A glycine in a loop just past a helix, with no side chain to shield its backbone, is the most distinctive residue at this site on a peptidyl-prolyl cis-trans isomerase from Bifidobacterium. The binder is a nanobody, and every structure and outcome here is computed rather than measured.

The target sequence: MSVTEAVNFVAADREEAAARFAEVVRYNIRRYMRLTGKLQKDLAKAMGVTRPAVTQMLNGTTKIKLEQLYLAARELGVTVNDLIDDTYYRQDEDFVARMQENEKTVAGNSKPRFFVGLLSETEFVAGHGFEPWTSGL

The starting nanobody: QVQLQESGGGLVQAGGSLRLSCAASGISLSINHVAWYRQTPGKQRERIAIIFRNGNIDYVDSVKGRFTISRDDAKNTMYLQMNSLIPEDTAVYYCNLLNVNVPDGQSFWGRGTQVTVSS

Numbering runs sequentially along each chain, with no antibody scheme, and the glycine is target Gly77. All changes are in the binder, and each mutant is compared with the working design, the best one so far.

What does Asn101Leu/Asp104Leu do in CDR3, where Asn101 makes a backbone hydrogen bond to target Tyr88 and Asp104 a salt bridge with target Arg34? Predicted binding is sharply reduced. The mutant has no reliable docked position. Trading two polar side chains for greasy ones may unsettle the loop, but neither can be blamed alone.

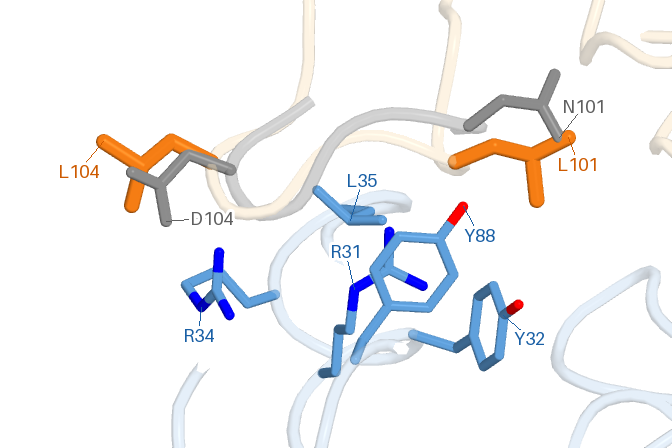
Asn101Leu/Asp104Leu overlaid on the earlier pose near target Arg34 and Tyr88, with old side chains gray, new ones orange and target residues blue. Here and below, any dashes link polar atoms that lie close in one sampled model; only those that persist from model to model count as bonds in the text.

CDR3's Leu98 rests against target Leu35, so how does Leu98Pro fare? Predicted binding is greatly reduced, and the placement of the binder becomes uncertain. Proline lacks leucine's reach and a backbone NH, so it probably gives up a hydrophobic contact while straining the base of the loop.

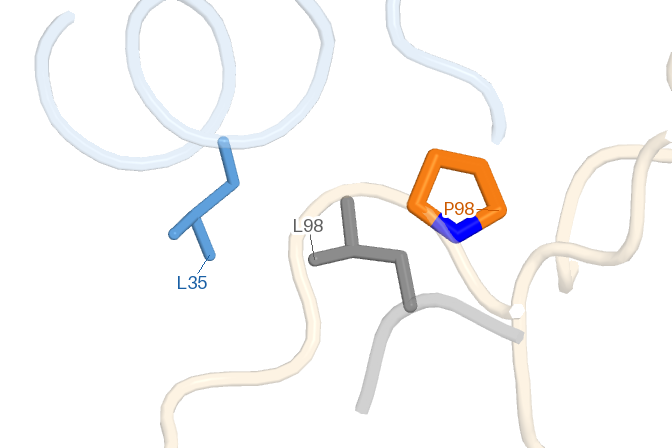
Leu98Pro overlaid on the earlier pose beside target Leu35.

What follows from His33Phe in CDR1, where the histidine lies against target Gly77? Predicted binding is improved, and this mutant becomes the working design. The binder shifts, and Phe33 packs against target Thr36 and Val78. Their methyl groups likely suit a nonpolar ring better than a polar imidazole.

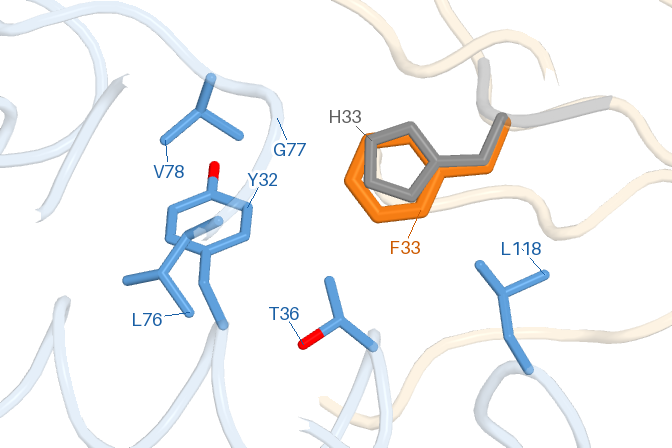
His33Phe, with the old binder overlaid on the new pose, among target Thr36, Gly77, Val78 and Leu118.

In CDR2, Arg53 bonds backbone to backbone with target Gly77 and forms a salt bridge with target Asp82, while CDR3's Ser107 only grazes target Thr134 and Ser135. What comes of Arg53Phe/Ser107Gln? Predicted binding is much reduced. Phe53 keeps the backbone bond and lies against target Val78 and Asp82, and Gln107 brushes target Leu118. The binder moves, and its Asn56 loses a hydrogen bond to the backbone of target Arg74. The missing salt bridge is a plausible cause, though the changes are not tested separately.

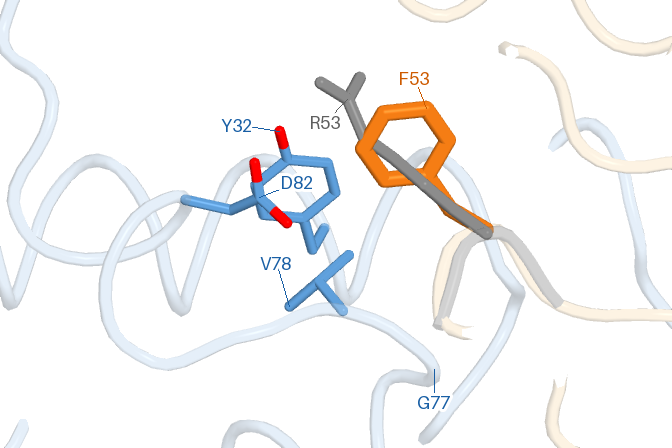
Arg53Phe beside target Gly77, Val78 and Asp82.

How does Asn54Gln behave, given that this CDR2 asparagine nestles against target Gly77 and Val78 and hydrogen-bonds to the backbone of each? The result is heavily reduced predicted binding. Gln54 keeps the Gly77 bond and reaches target Thr79, but the Val78 bond disappears, as does binder Asn56's bond to target Arg74 in the shifted pose. An extra methylene probably carries the amide past its partner.

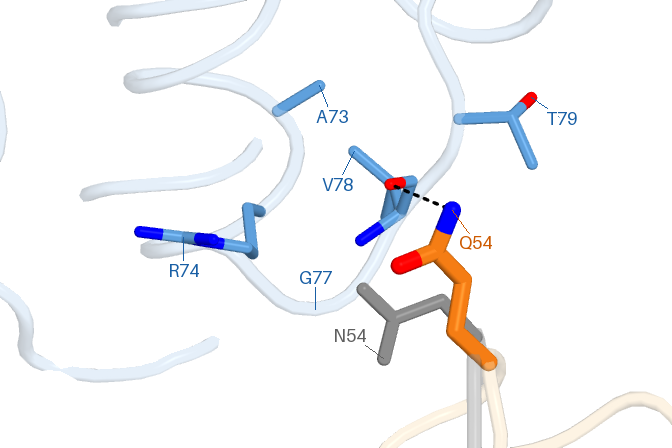
Asn54Gln near target Gly77, Val78 and Thr79.

What about Val102Pro, at a CDR3 position whose backbone hydrogen-bonds to target Arg31? Predicted binding is reduced. That bond survives, but the binder settles differently. Its Arg53 gains contact with target Val78 and its Asn101 a hydrogen bond to target Tyr88, while its Asn56, Asp58 and Pro103 let go of target Arg74, Lys38 and Tyr88, respectively. A second proline beside Pro103 may stiffen the loop in a less suitable shape.

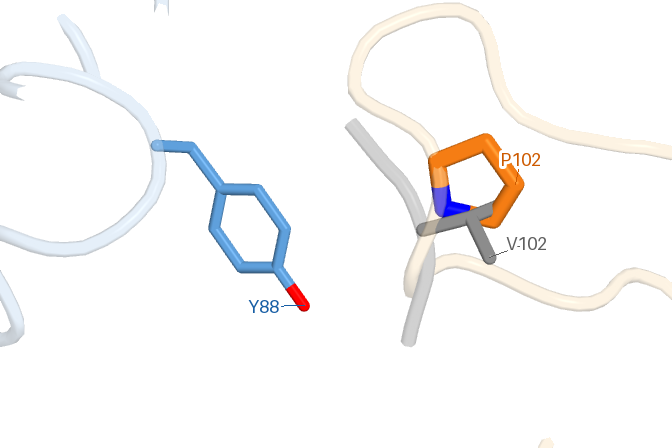
Val102Pro near target Tyr88.

Where does Arg53Lys/Asn56Tyr lead, when Arg53 holds target Gly77 and Asp82, and Asn56 bonds to the backbone of target Arg74? Predicted binding is essentially unchanged, and neither change is kept. Lys53 preserves the backbone bond and salt bridge and also packs against Asp82. Tyr56 only skims Arg74, and a shift separates binder Asp58 from target Lys38. Lysine seems able to stand in for arginine, although gains and losses could be cancelling.

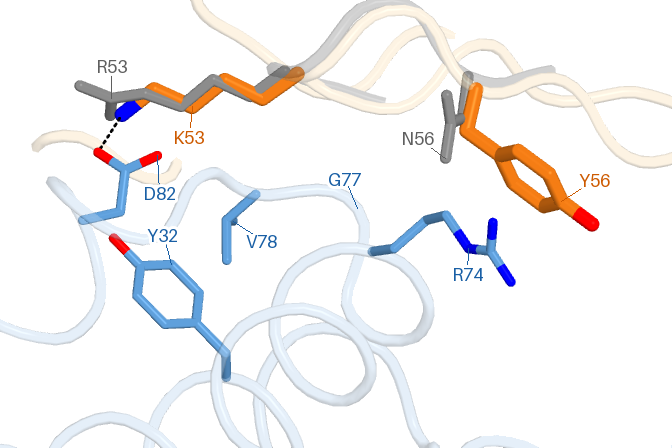
Arg53Lys/Asn56Tyr with target Arg74, Gly77 and Asp82.

Asp58 in CDR2 forms a salt bridge with target Lys38, so what is the effect of Asp58Glu? Predicted binding is improved, and Glu58 joins Phe33 in the working design. The pose adjusts and the salt bridge remains, although Glu58 approaches the like charge of target Glu75. The longer side chain may meet the lysine more comfortably, but the contacts alone do not explain the gain.

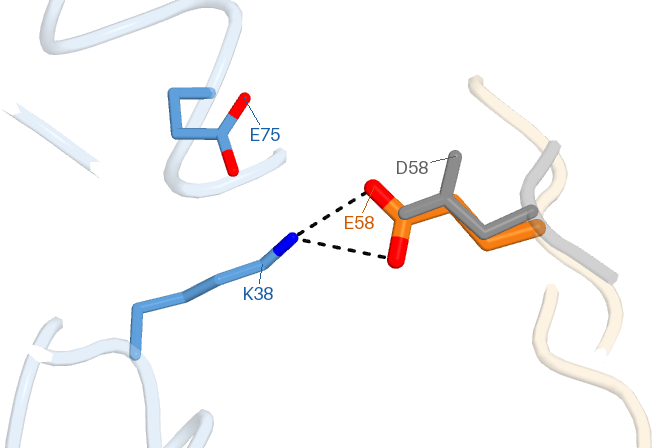
Asp58Glu with target Lys38 and Glu75.

What happens with Asn101Tyr, now that the asparagine makes only glancing contact with target Tyr88? This mutant shows reduced predicted binding. Tyr101 hardly engages Tyr88 either, and binder Pro103 loses its packing there, while binder Trp109 picks up target Phe130. The bulky ring seems to disturb its neighbours without finding a partner of its own.

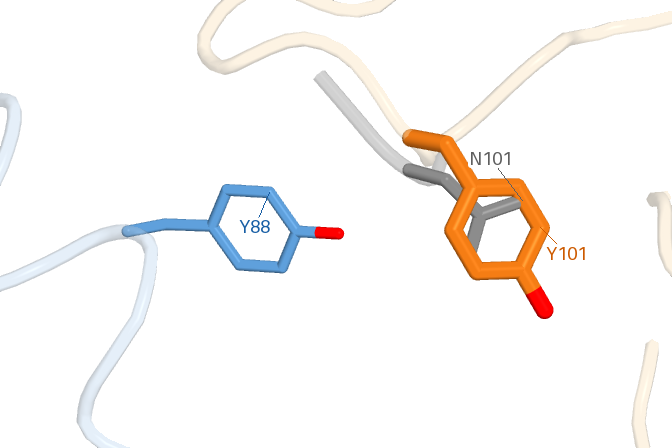
Asn101Tyr beside target Tyr88.

How does Leu98Ser turn out, with the leucine now touching target Leu35, Gly117 and Leu118? Predicted binding is reduced. The binder shifts, and Ser98 finds no lasting contact. Like the proline result, this suggests that the patch needs a hydrophobic side chain long enough to reach it.

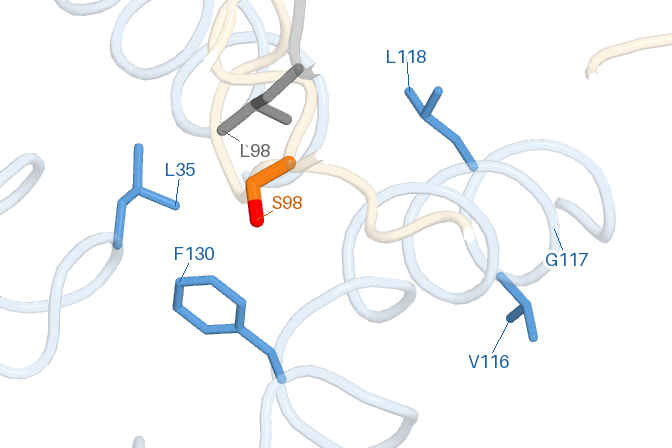
Leu98Ser facing target Leu35, Gly117 and Leu118.

CDR2's Phe52 covers target Thr36, Lys38 and Gly77, and Glu58 pairs with that same lysine. What does Phe52Val/Glu58His bring? Predicted binding is steeply reduced. Val52 reaches only Gly77, and His58 has no stable partner. In the altered pose, binder Arg53 and Val100 gain target Val78 and Tyr32, but binder Asn56 and Pro103 lose target Arg74 and Tyr88. Losing both contacts with Lys38 probably hurts, though each change's share is unknown.

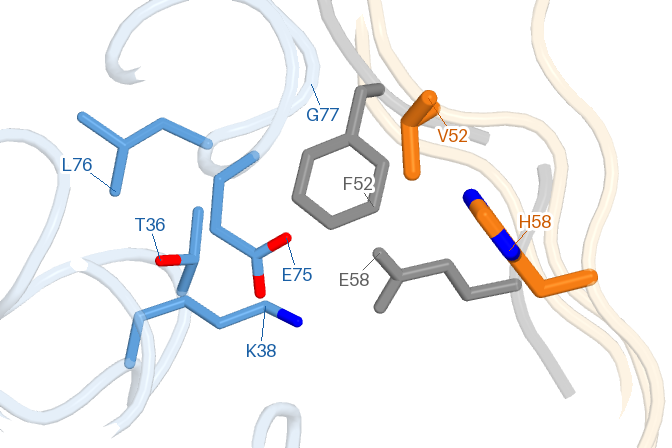
Phe52Val/Glu58His around target Thr36, Lys38, Glu75 and Gly77.

And what of Phe52Tyr/Arg53Lys, which alters the ring over target Thr36, Lys38 and Gly77 along with the partner of target Asp82? Predicted binding is improved, and both changes enter the working design. Tyr52 lies on Thr36 and Gly77 but leaves Lys38, and Lys53 retains the arginine's contacts. As the pose shifts, binder Asp104 gains packing against target Phe114. Keeping both ring and charge may permit a better overall fit, but neither change can take the credit alone.

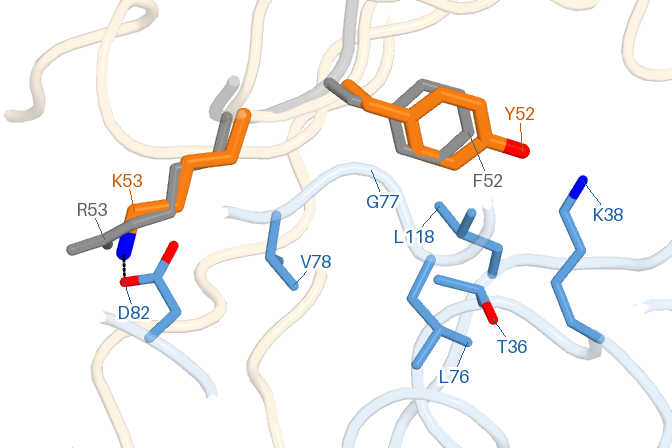
Phe52Tyr/Arg53Lys near target Thr36, Lys38, Gly77 and Asp82.

What does Asn54His do, replacing the asparagine that bonds to the backbones of target Gly77 and Val78? Predicted binding is reduced by a wide margin. His54 still touches both residues but bonds to neither. The binder moves, pulling its Phe33 and Ile50 off target Leu118 and loosening its Lys53 against target Asp82. The rigid ring apparently cannot reproduce the small amide's geometry.

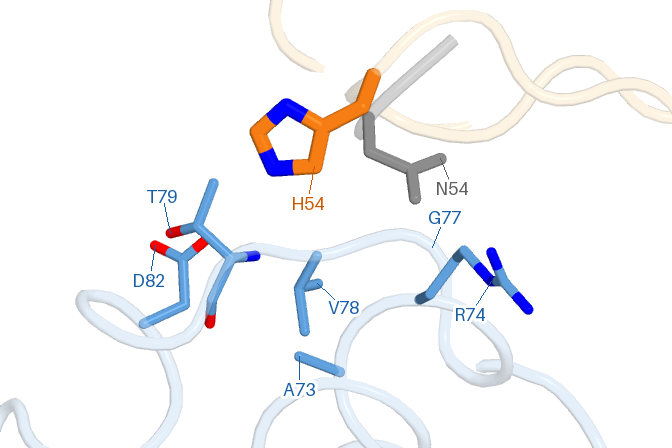
Asn54His beside target Gly77 and Val78.

Phe33 now packs against target Thr36, Val78 and Leu118, so how does Phe33His fare in this setting? Predicted binding is strongly reduced. His33 merely brushes target Thr36, Leu76, Gly77 and Val78. With the pose displaced, binder Ile50, Lys53 and Leu98 lose packing against target Leu118, Asp82 and Val116, respectively. The phenyl ring seems to support a whole cluster of contacts.

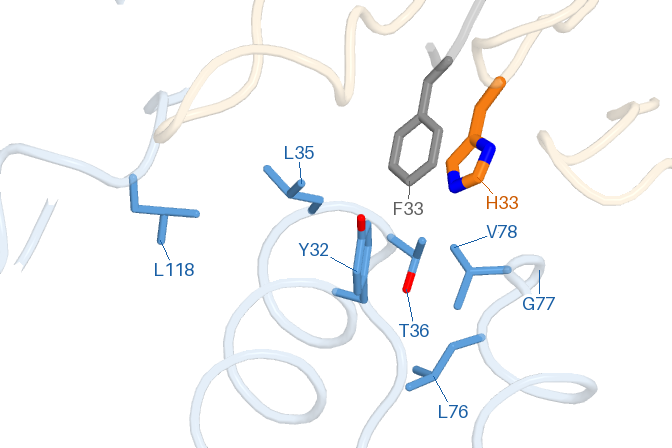
Phe33His among target Thr36, Leu76, Gly77, Val78 and Leu118.

What results from Phe33Asn/Asp104Met? Phe33 sits in that same cluster, while Asp104 now has a salt bridge with target Arg113, packing against target Phe114 and a backbone bond with target Val116. Predicted binding is severely reduced. Asn33 scarcely reaches target Thr36, and Met104 trades its predecessor's partners for target Phe130. The binder shifts, and its Ile50, Lys53 and Leu98 lose packing against target Leu118, Asp82 and Leu35. Either change could be responsible, although the damage resembles that from histidine at position 33.

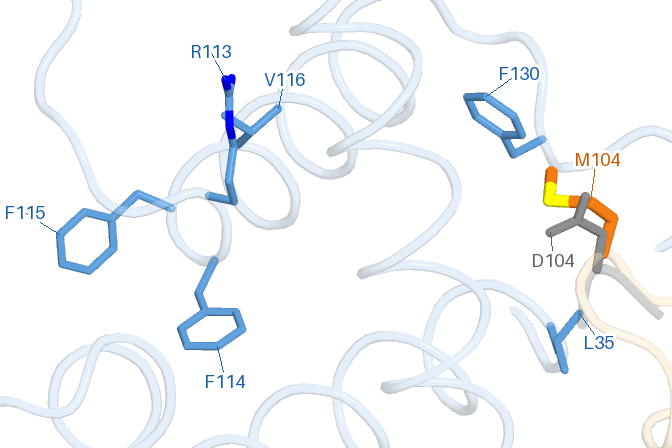
Asp104Met with target Arg113, Phe114, Val116 and Phe130.

How does Asn54Glu compare, placing an acid where the amide meets the backbone of target Val78, next to Gly77? Predicted binding is greatly reduced. Glu54 keeps the packing and the backbone bond to Gly77 but loses the Val78 bond, and binder Asp104 comes away from target Phe114. Glutamine, histidine and glutamate all forfeit the Val78 bond, suggesting that it depends on asparagine's particular length and shape.

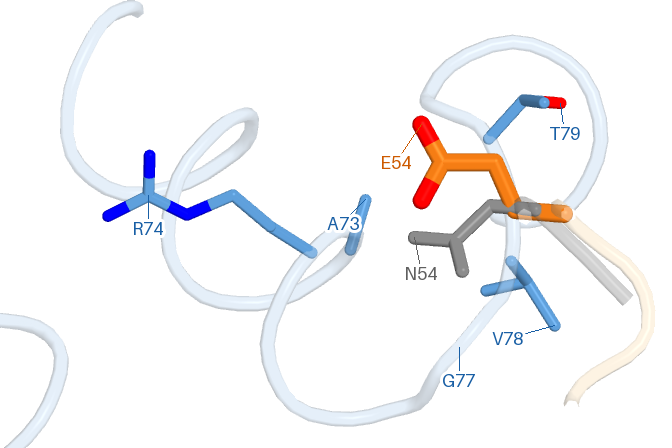
Asn54Glu near target Gly77, Val78 and Thr79.

The best design overall carries His33Phe/Phe52Tyr/Arg53Lys/Asp58Glu. Its predicted binding is greatly improved over the start, and its interface is modelled with confidence.

Its sequence: QVQLQESGGGLVQAGGSLRLSCAASGISLSINFVAWYRQTPGKQRERIAIIYKNGNIEYVDSVKGRFTISRDDAKNTMYLQMNSLIPEDTAVYYCNLLNVNVPDGQSFWGRGTQVTVSS

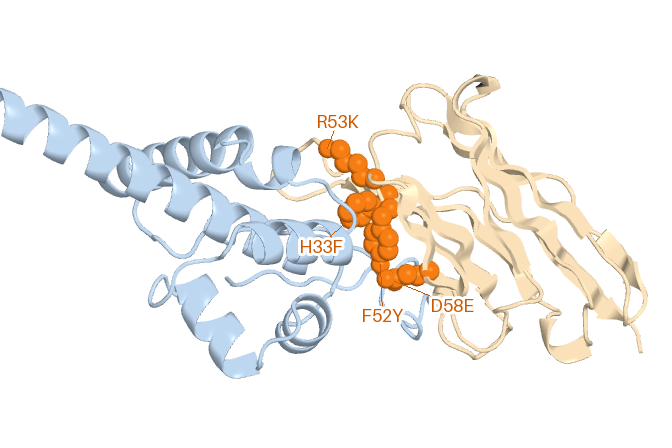
The whole final complex, with the target pale blue, the binder pale orange and side chains that differ from the start as orange spheres.

The predictions favor a binder whose CDR2 grips the exposed backbone around target Gly77, with asparagine at position 54 bonding to target Val78. On either side they favor complementary charges: lysine or arginine at 53 for target Asp82, and an acid at 58, preferably glutamate, for target Lys38. They also favor nonpolar packing, with phenylalanine at 33 against target Thr36, Val78 and Leu118, an aromatic ring at 52 over target Thr36 and Gly77, and leucine at 98 against target Leu35 and Val116 to Leu118.

In the favored model, the backbone of binder residues 100 to 103 holds target Arg31 and Tyr88, and binder Asp104 pairs with target Arg113, though that aspartate is never changed alone. Framework residues, including Tyr37 and Trp109 against target Leu119, extend the interface but are untested. The predictions argue against larger side chains at 54, polar ones at 33 or 98, proline at 98 or 102, tyrosine at 101, and combinations that strip away the charges at 53, 58 or 104.